User: A phenylalanine on one of the target's helices faces the binder. What are these two proteins?

The target is a DUF3892 domain-containing protein from Pseudomonadota: MADFCITAVTYNKDREHIEYVQVREEQGKTLGAPRTVSRAFVADLIRLGKATFQTRTKADNTWKLGAQVHLIDDVYLTTDRNSTERDNLGHLPEF

The starting minibinder is: NRDDSELVRLVLRWVRETRRTEDPPRRDDLLDLIEVILERYPGEFSDKFKARVYAFLARRRRQ

Structure prediction before any mutation:
């Protein structure tokens, strides 16, 4: 179980990478409030090994677990350890 | 030295970012996240450092 989850993303104007993410603290049976932070904040925490992140999507009125989030090039987020594609968290909602 | 750690420098950069964030809801989210990190990893920060950051957070939230 990760420390936080990511539930939504905003891409930059060129749609080349994620600029902001919506994160929630994992609290066991519940999730914390949604907070919008930069992708760089999430990447910094993962890079330092201080926090772990996973994705979640809402389906059937529940937050379904996605996948663990990893870094590419120390700054971009992915859920696919075998991909070189930058900022790929699957098909999270955009905000 | 704990106050020289990369995590401390990261928190200080985040604090600086809250001054440049023009959107109050996004700023407040960042302030809340900084607080979460300080509380979640208390052994990574000195008491003096935490007190200074908490004082800053309280002041910034009033603006």
């Amino acid at each position: 179980m990760a420390d936080f989850c990511i539930t939504a993303v905003t891409y930059n104007k060129d749609r080349e990478h994620i600029e902001y993410v919506q994160v929630r603290e994992e609290q066991g049976k519940t999730l914390g409030a949604p907070r919008t932070v930069s992708r760089a904040f999430v990447a910094d925490l993962i890079r330092l090994g201080k926090a772990t992140f996973q994705t979640r999507t809402k389906a059937d009125n529940t937050w379904k677990l996605g996948a663990q989030v990893h870094l590419i090039d120390d700054v971009y987020l992915t859920t696919d350890r075998n991909s070189t594609e930058r900022d790929n968290l699957g098909h999270l909602p955009e905000f | 030295n704990r106050d020289d750690s990369e995590l401390v420098r990261l928190v200080l950069r985040w604090v600086r970012e809250t001054r440049r964030t023009e959107d109050p809801p996004r700023r407040d989210d960042l302030l809340d996240l900084i607080e979460v990190i300080l509380e979640r990893y208390p052994g990574e920060f000195s008491d003096k450092f935490k007190a200074r950051v908490y004082a800053f957070l309280a002041r910034r939230r009033r603006q």

Reply: That is target F41, on a helix beside several strands, and the binder meets this surface with its first two helices. All structures and binding effects here are computed, not measured. Each round mutates the template, the best binder so far.

User: Binder D29 touches target R35 and hydrogen-bonds to the T36 backbone, while binder I37 contacts target F4 and L45. Is D29E+I37L a gain or a loss?

Reply: A predicted loss. No reliable pose emerges, and neither mutation can be blamed individually.

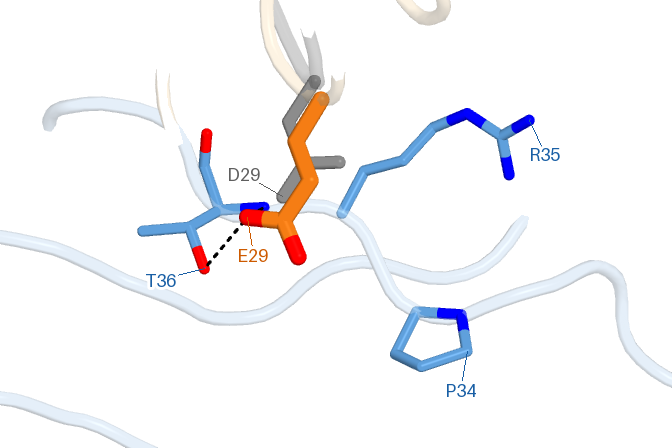
D29E near target P34, R35 and T36, with old side chains gray, new ones orange and target residues blue. Dashes in these pictures mark polar contacts in a single prediction; the text counts only contacts that most of the models share.

User: Would E17T+D29E+V36T beat the template? Besides position 29, it alters contacts with target F41 (from E17) and F4 (from V36).

Reply: Most likely it falls far short, with no dependable pose. Glutamate's extra length might spoil the backbone hydrogen bond, but both threonines are also suspects.

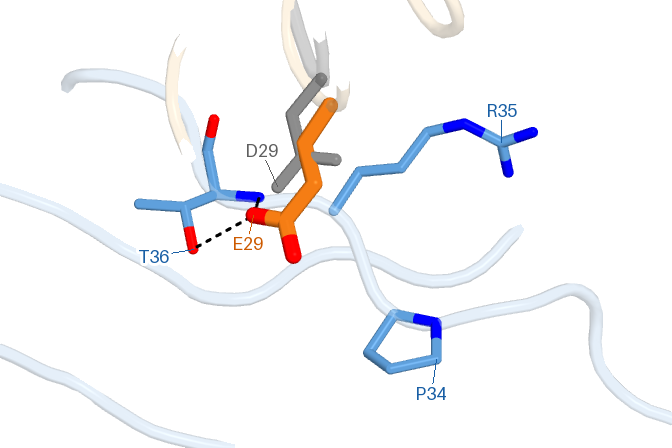
D29E beside target P34, R35 and T36.

User: Binder W14 covers target F41 and L45, R26 touches target Y20, and D32 pairs with target R35. Does W14V+R26K+D32Y compromise binding?

Reply: Yes, by prediction. Binder Y32 hydrogen-bonds to target E25 and touches R35, but loses its salt bridge. Binder V14 keeps only target F41, and K26 has no steady partner. These losses may outweigh the new bond.

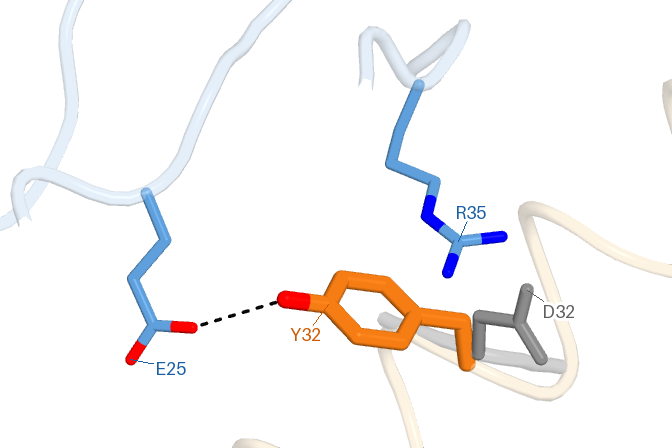
D32Y with target E25 and R35.

User: Is W14M+D29Q expected to increase affinity? It replaces the ring on target F41 and the acid beside target R35.

Reply: No, a large decrease is expected. The pose is too uncertain to show why.

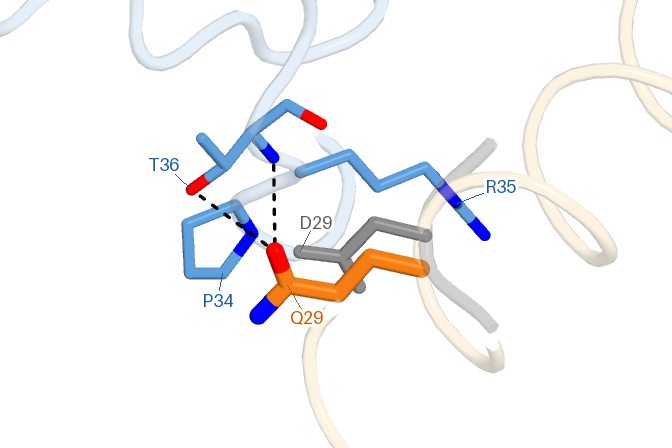
D29Q near target P34, R35 and T36.

User: Binder R40 lies against target F4 and forms salt bridges with D3 and E25. Where does D29P+R40W land?

Reply: Far below the template in the predictions, with no settled pose. Tryptophan cannot form salt bridges, and proline may distort the second helix.

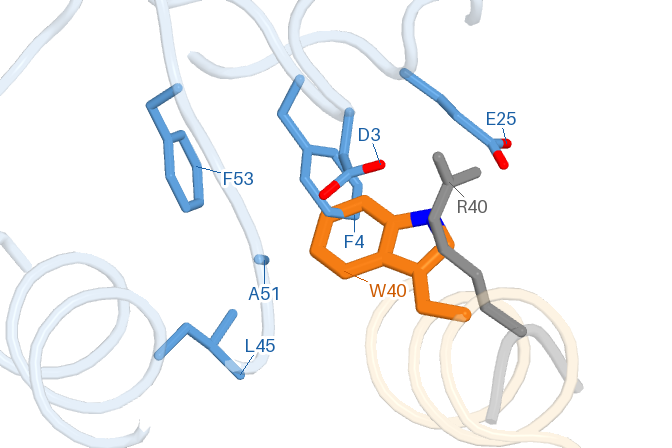
R40W laid onto the earlier pose, with target D3, F4, E25 and L45.

User: Binder L10 rests against target D44 and L48. Gain or loss for L10K+D29Q?

Reply: A computed loss, again lacking a trustworthy pose. Every variant replacing binder D29 ranks lower, suggesting that the short acid suits this spot, though it never changes alone.

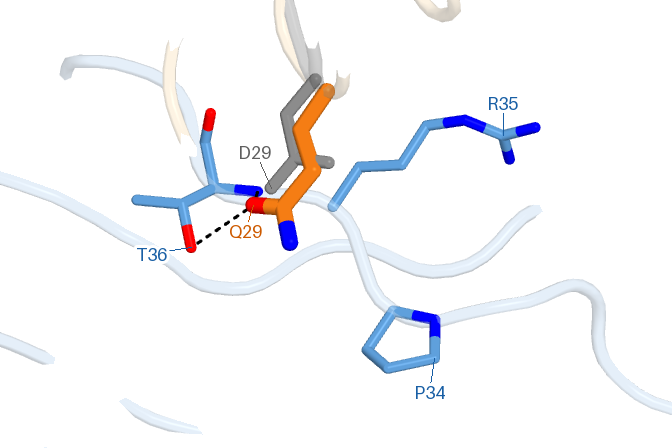
D29Q alongside target P34, R35 and T36.

User: Binder L33 contacts target V37. Would L33I outdo the template?

Reply: The predictions say yes, making it the new template. Isoleucine reaches target F4, V23, R35, V37 and F41, and binder D29 gains a salt bridge with R35. Fuller packing of this largely hydrophobic patch probably outweighs a lost hydrogen bond to target K50.

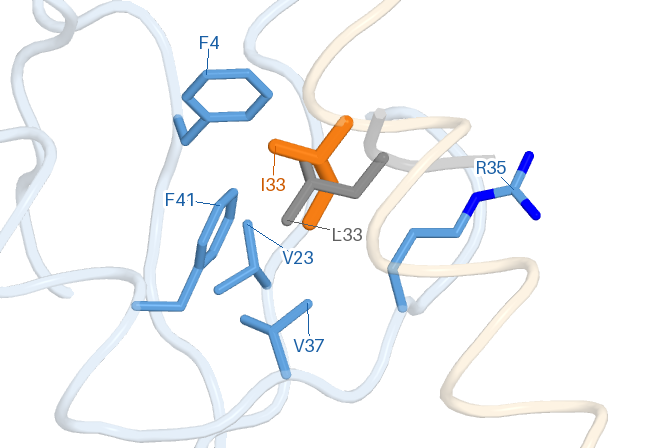
L33I among target F4, V23, R35, V37 and F41.

User: Binder I33 occupies that patch, W14 now touches target A40, F41 and D44, and I37 meets target F4, L45 and A51. Does W14N+I33M+I37L weaken binding?

Reply: No, it is a predicted improvement, and all three mutations carry forward. Methionine keeps isoleucine's partners, binder L37 contacts target F41 and L45, and binder N14 touches only F41. The hydrophobic side chains may fit together better, but no single mutation can take the credit.

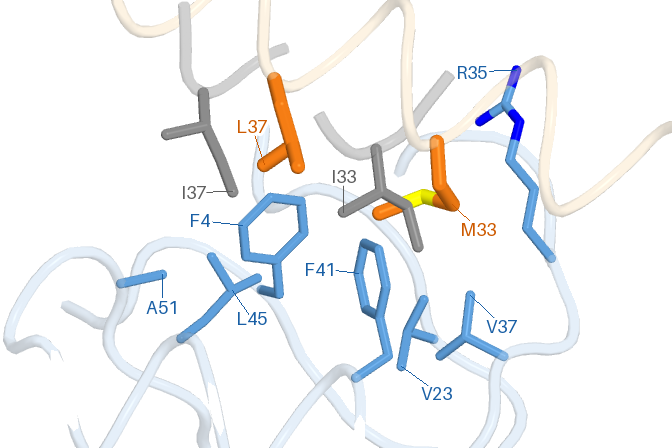
I33M and I37L with target F4, V23, V37, F41 and L45.

User: Binder V36 touches target F4 and E25, and R40 still bridges target D3 and E25. Should V36I+R40K raise affinity?

Reply: No, a decrease is expected. Isoleucine keeps valine's contacts, while lysine retains only the salt bridge to target D3, making it the likelier cause.

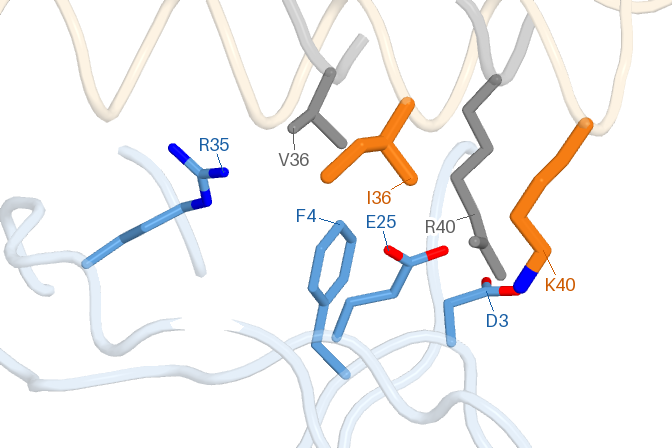
R40K and V36I near target D3, F4, E25 and R35.

User: Where does R40K land alone, replacing that same arginine?

Reply: Below the template, as modelled. Lysine again misses target E25 and F4. Charge alone seems insufficient: arginine's broad, flat tip can span both acids.

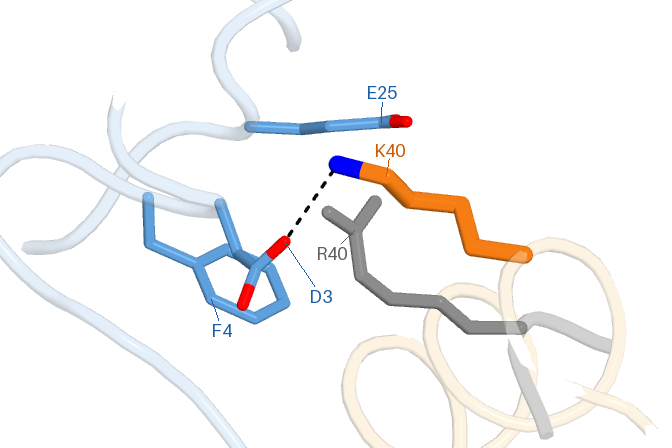
R40K with target D3, F4 and E25.

User: Binder R26 leans on target Y20 and hydrogen-bonds to it. Is R26I a gain or a loss?

Reply: A large predicted loss. Isoleucine touches target Y20 and T36 but cannot make that bond, and binder L30 slips off target F41. Arginine may anchor this end of the helix.

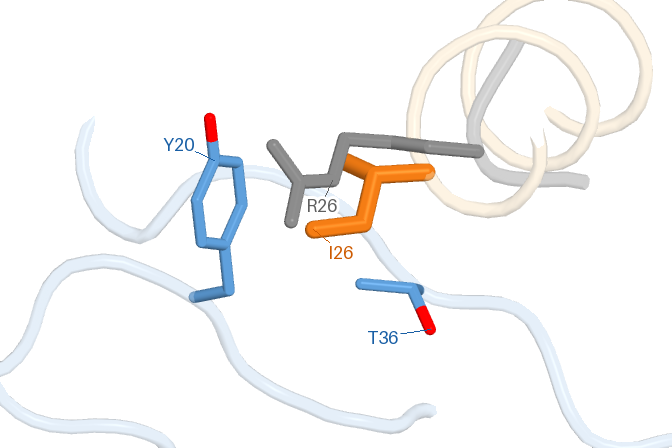
R26I beside target Y20 and T36.

User: Binder L30 contacts target F41, and M33 fills the neighboring patch. Would L30Y+M33A beat the template?

Reply: It is predicted to fall far short, without a credible pose. Alanine probably leaves a cavity, and tyrosine may crowd target F41.

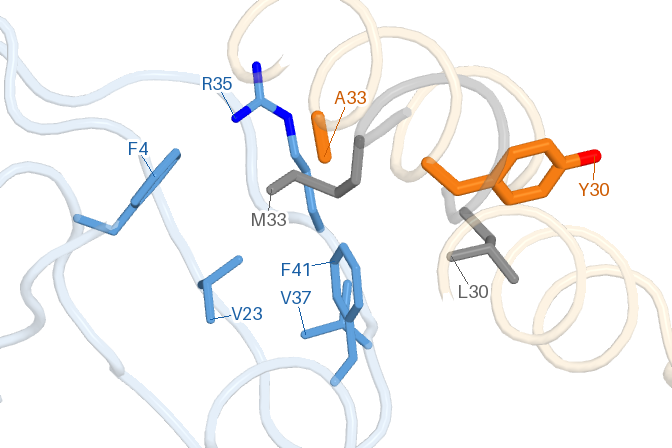
M33A and L30Y with target F4, V23, V37 and F41.

User: Binder L7 grazes target L45, L48 and K50, R26 bonds to target Y20, and L57 has no steady target partner. Does L7F+R26I+L57V compromise binding?

Reply: Yes, severely, in the predictions. Binder F7 meets target L45 and K50, while I26 and V57 make no lasting contact. R26I is damaging alone, so it could explain the drop.

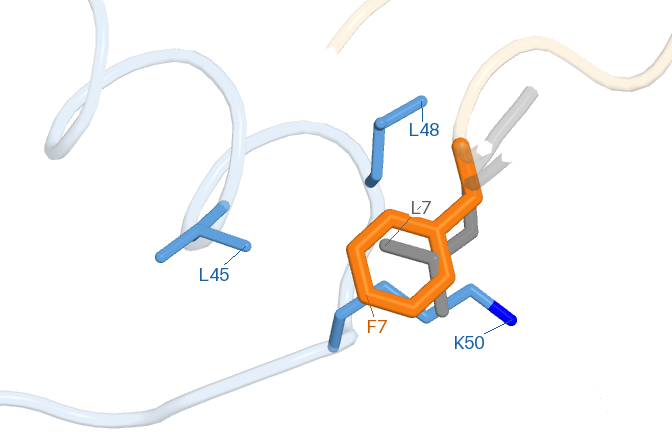
L7F near target L45, L48 and K50.

User: Binder L37 sits on target F41 and L45, near R40 and its salt bridges. Is higher affinity expected from L37F+R40Q?

Reply: No, much lower affinity is expected, and the pose is unresolved. Glutamine lacks the charge, and phenylalanine may be too bulky.

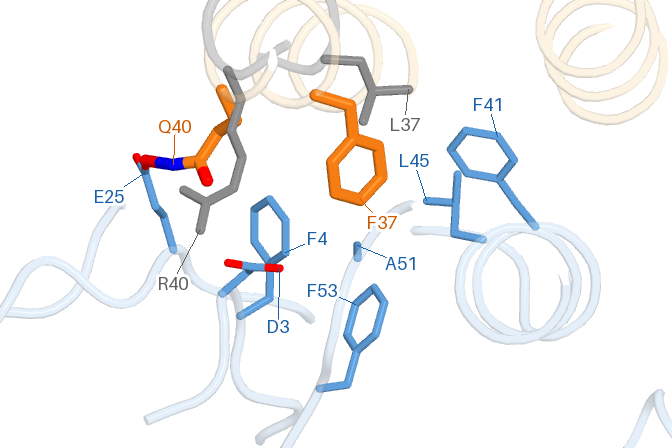
R40Q and L37F with target D3, F4, E25, F41 and L45.

User: Binder L10 now touches target D44 and L45, while V36 and R40 cover target F4 and E25. Where does L10F+V36A+R40E land?

Reply: Far below the template, as computed. The binder adopts a different pose, where none of the three holds a target contact. Repulsion between glutamate and the target's acids may contribute.

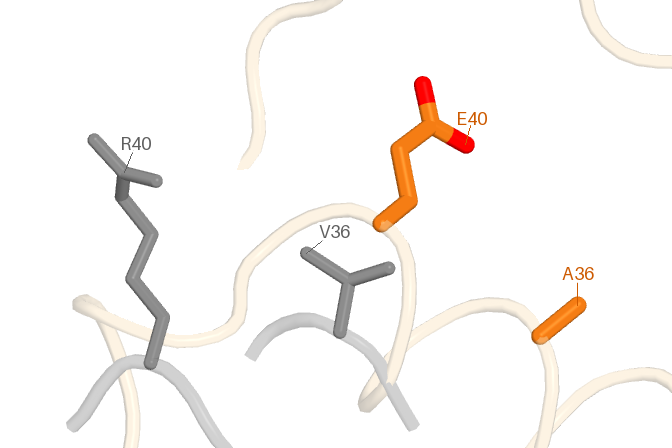
R40E and V36A, with the old binder laid onto the new pose and no target residue close enough to draw.

User: L30N replaces a leucine resting on target F41. Gain or loss?

Reply: A large predicted loss. Asparagine leaves the ring and only brushes target T36 and V37. A small polar side chain seems a poor cover for this aromatic surface.

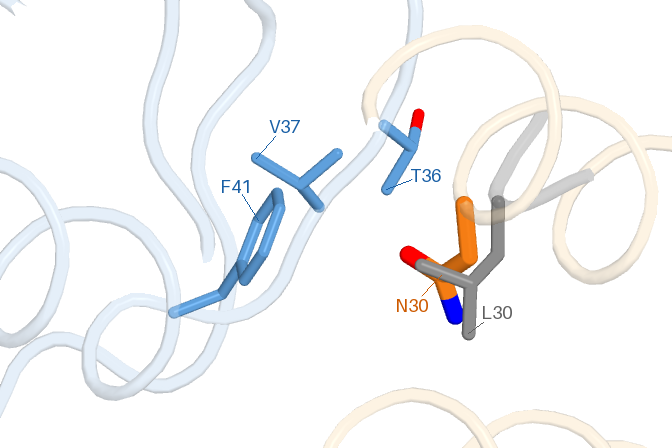
L30N with target T36, V37 and F41.

User: Binder D23, in a loop, and P25, early in the second helix, have no steady target contacts. Would D23S+P25K beat the template?

Reply: Most likely yes, by prediction, so both are kept. Neither gains a target partner, so contacts do not explain it. They might alter how the helix begins.

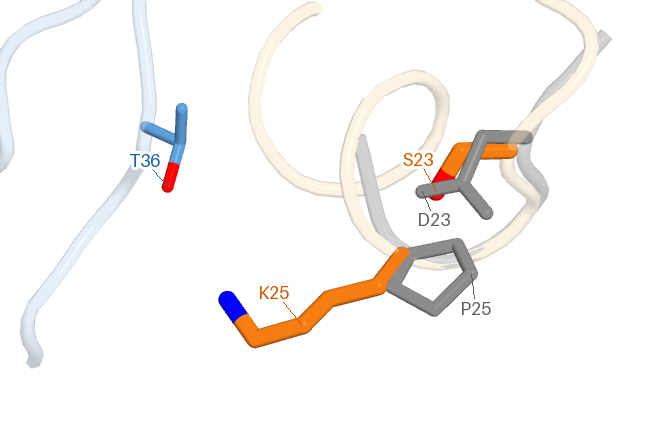
P25K and D23S near target T36.

User: Which design is best overall?

Reply: That last one, predicted to bind far better than the start. It carries W14N+D23S+P25K+L33M+I37L: NRDDSELVRLVLRNVRETRRTESPKRRDDLLDMIEVLLERYPGEFSDKFKARVYAFLARRRRQ

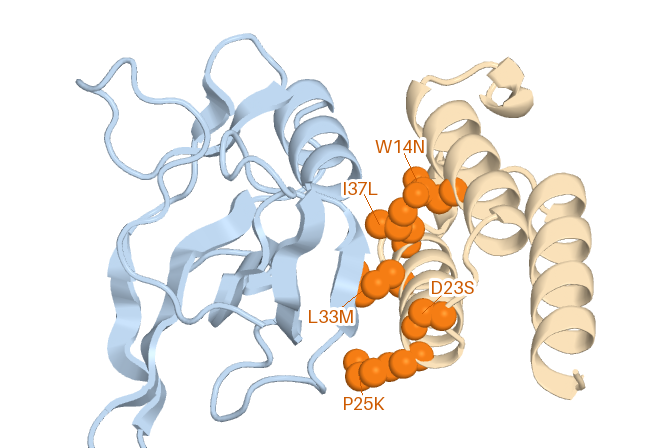
The final complex, with the target pale blue, the binder pale orange and changed side chains as orange spheres.

User: What does this target want from a binder?

Reply: The predictions favor a hydrophobic center: leucine at binder position 30 against target F41, methionine or isoleucine at 33 among target F4, V23, V37 and F41, and leucine or isoleucine at 37 against target L45. Binder L10 and V36 extend that packing, and position 14 need not be aromatic.

Around the center, they favor binder R26 on target Y20 and binder R40 spanning target D3 and E25. With less direct evidence, they also favor aspartates at binder positions 29 and 32, beside target R35 and T36.

The changes to avoid are replacing either arginine, even with lysine, making position 30 small and polar, and probably shrinking 33 or putting aromatic rings at 30 or 37.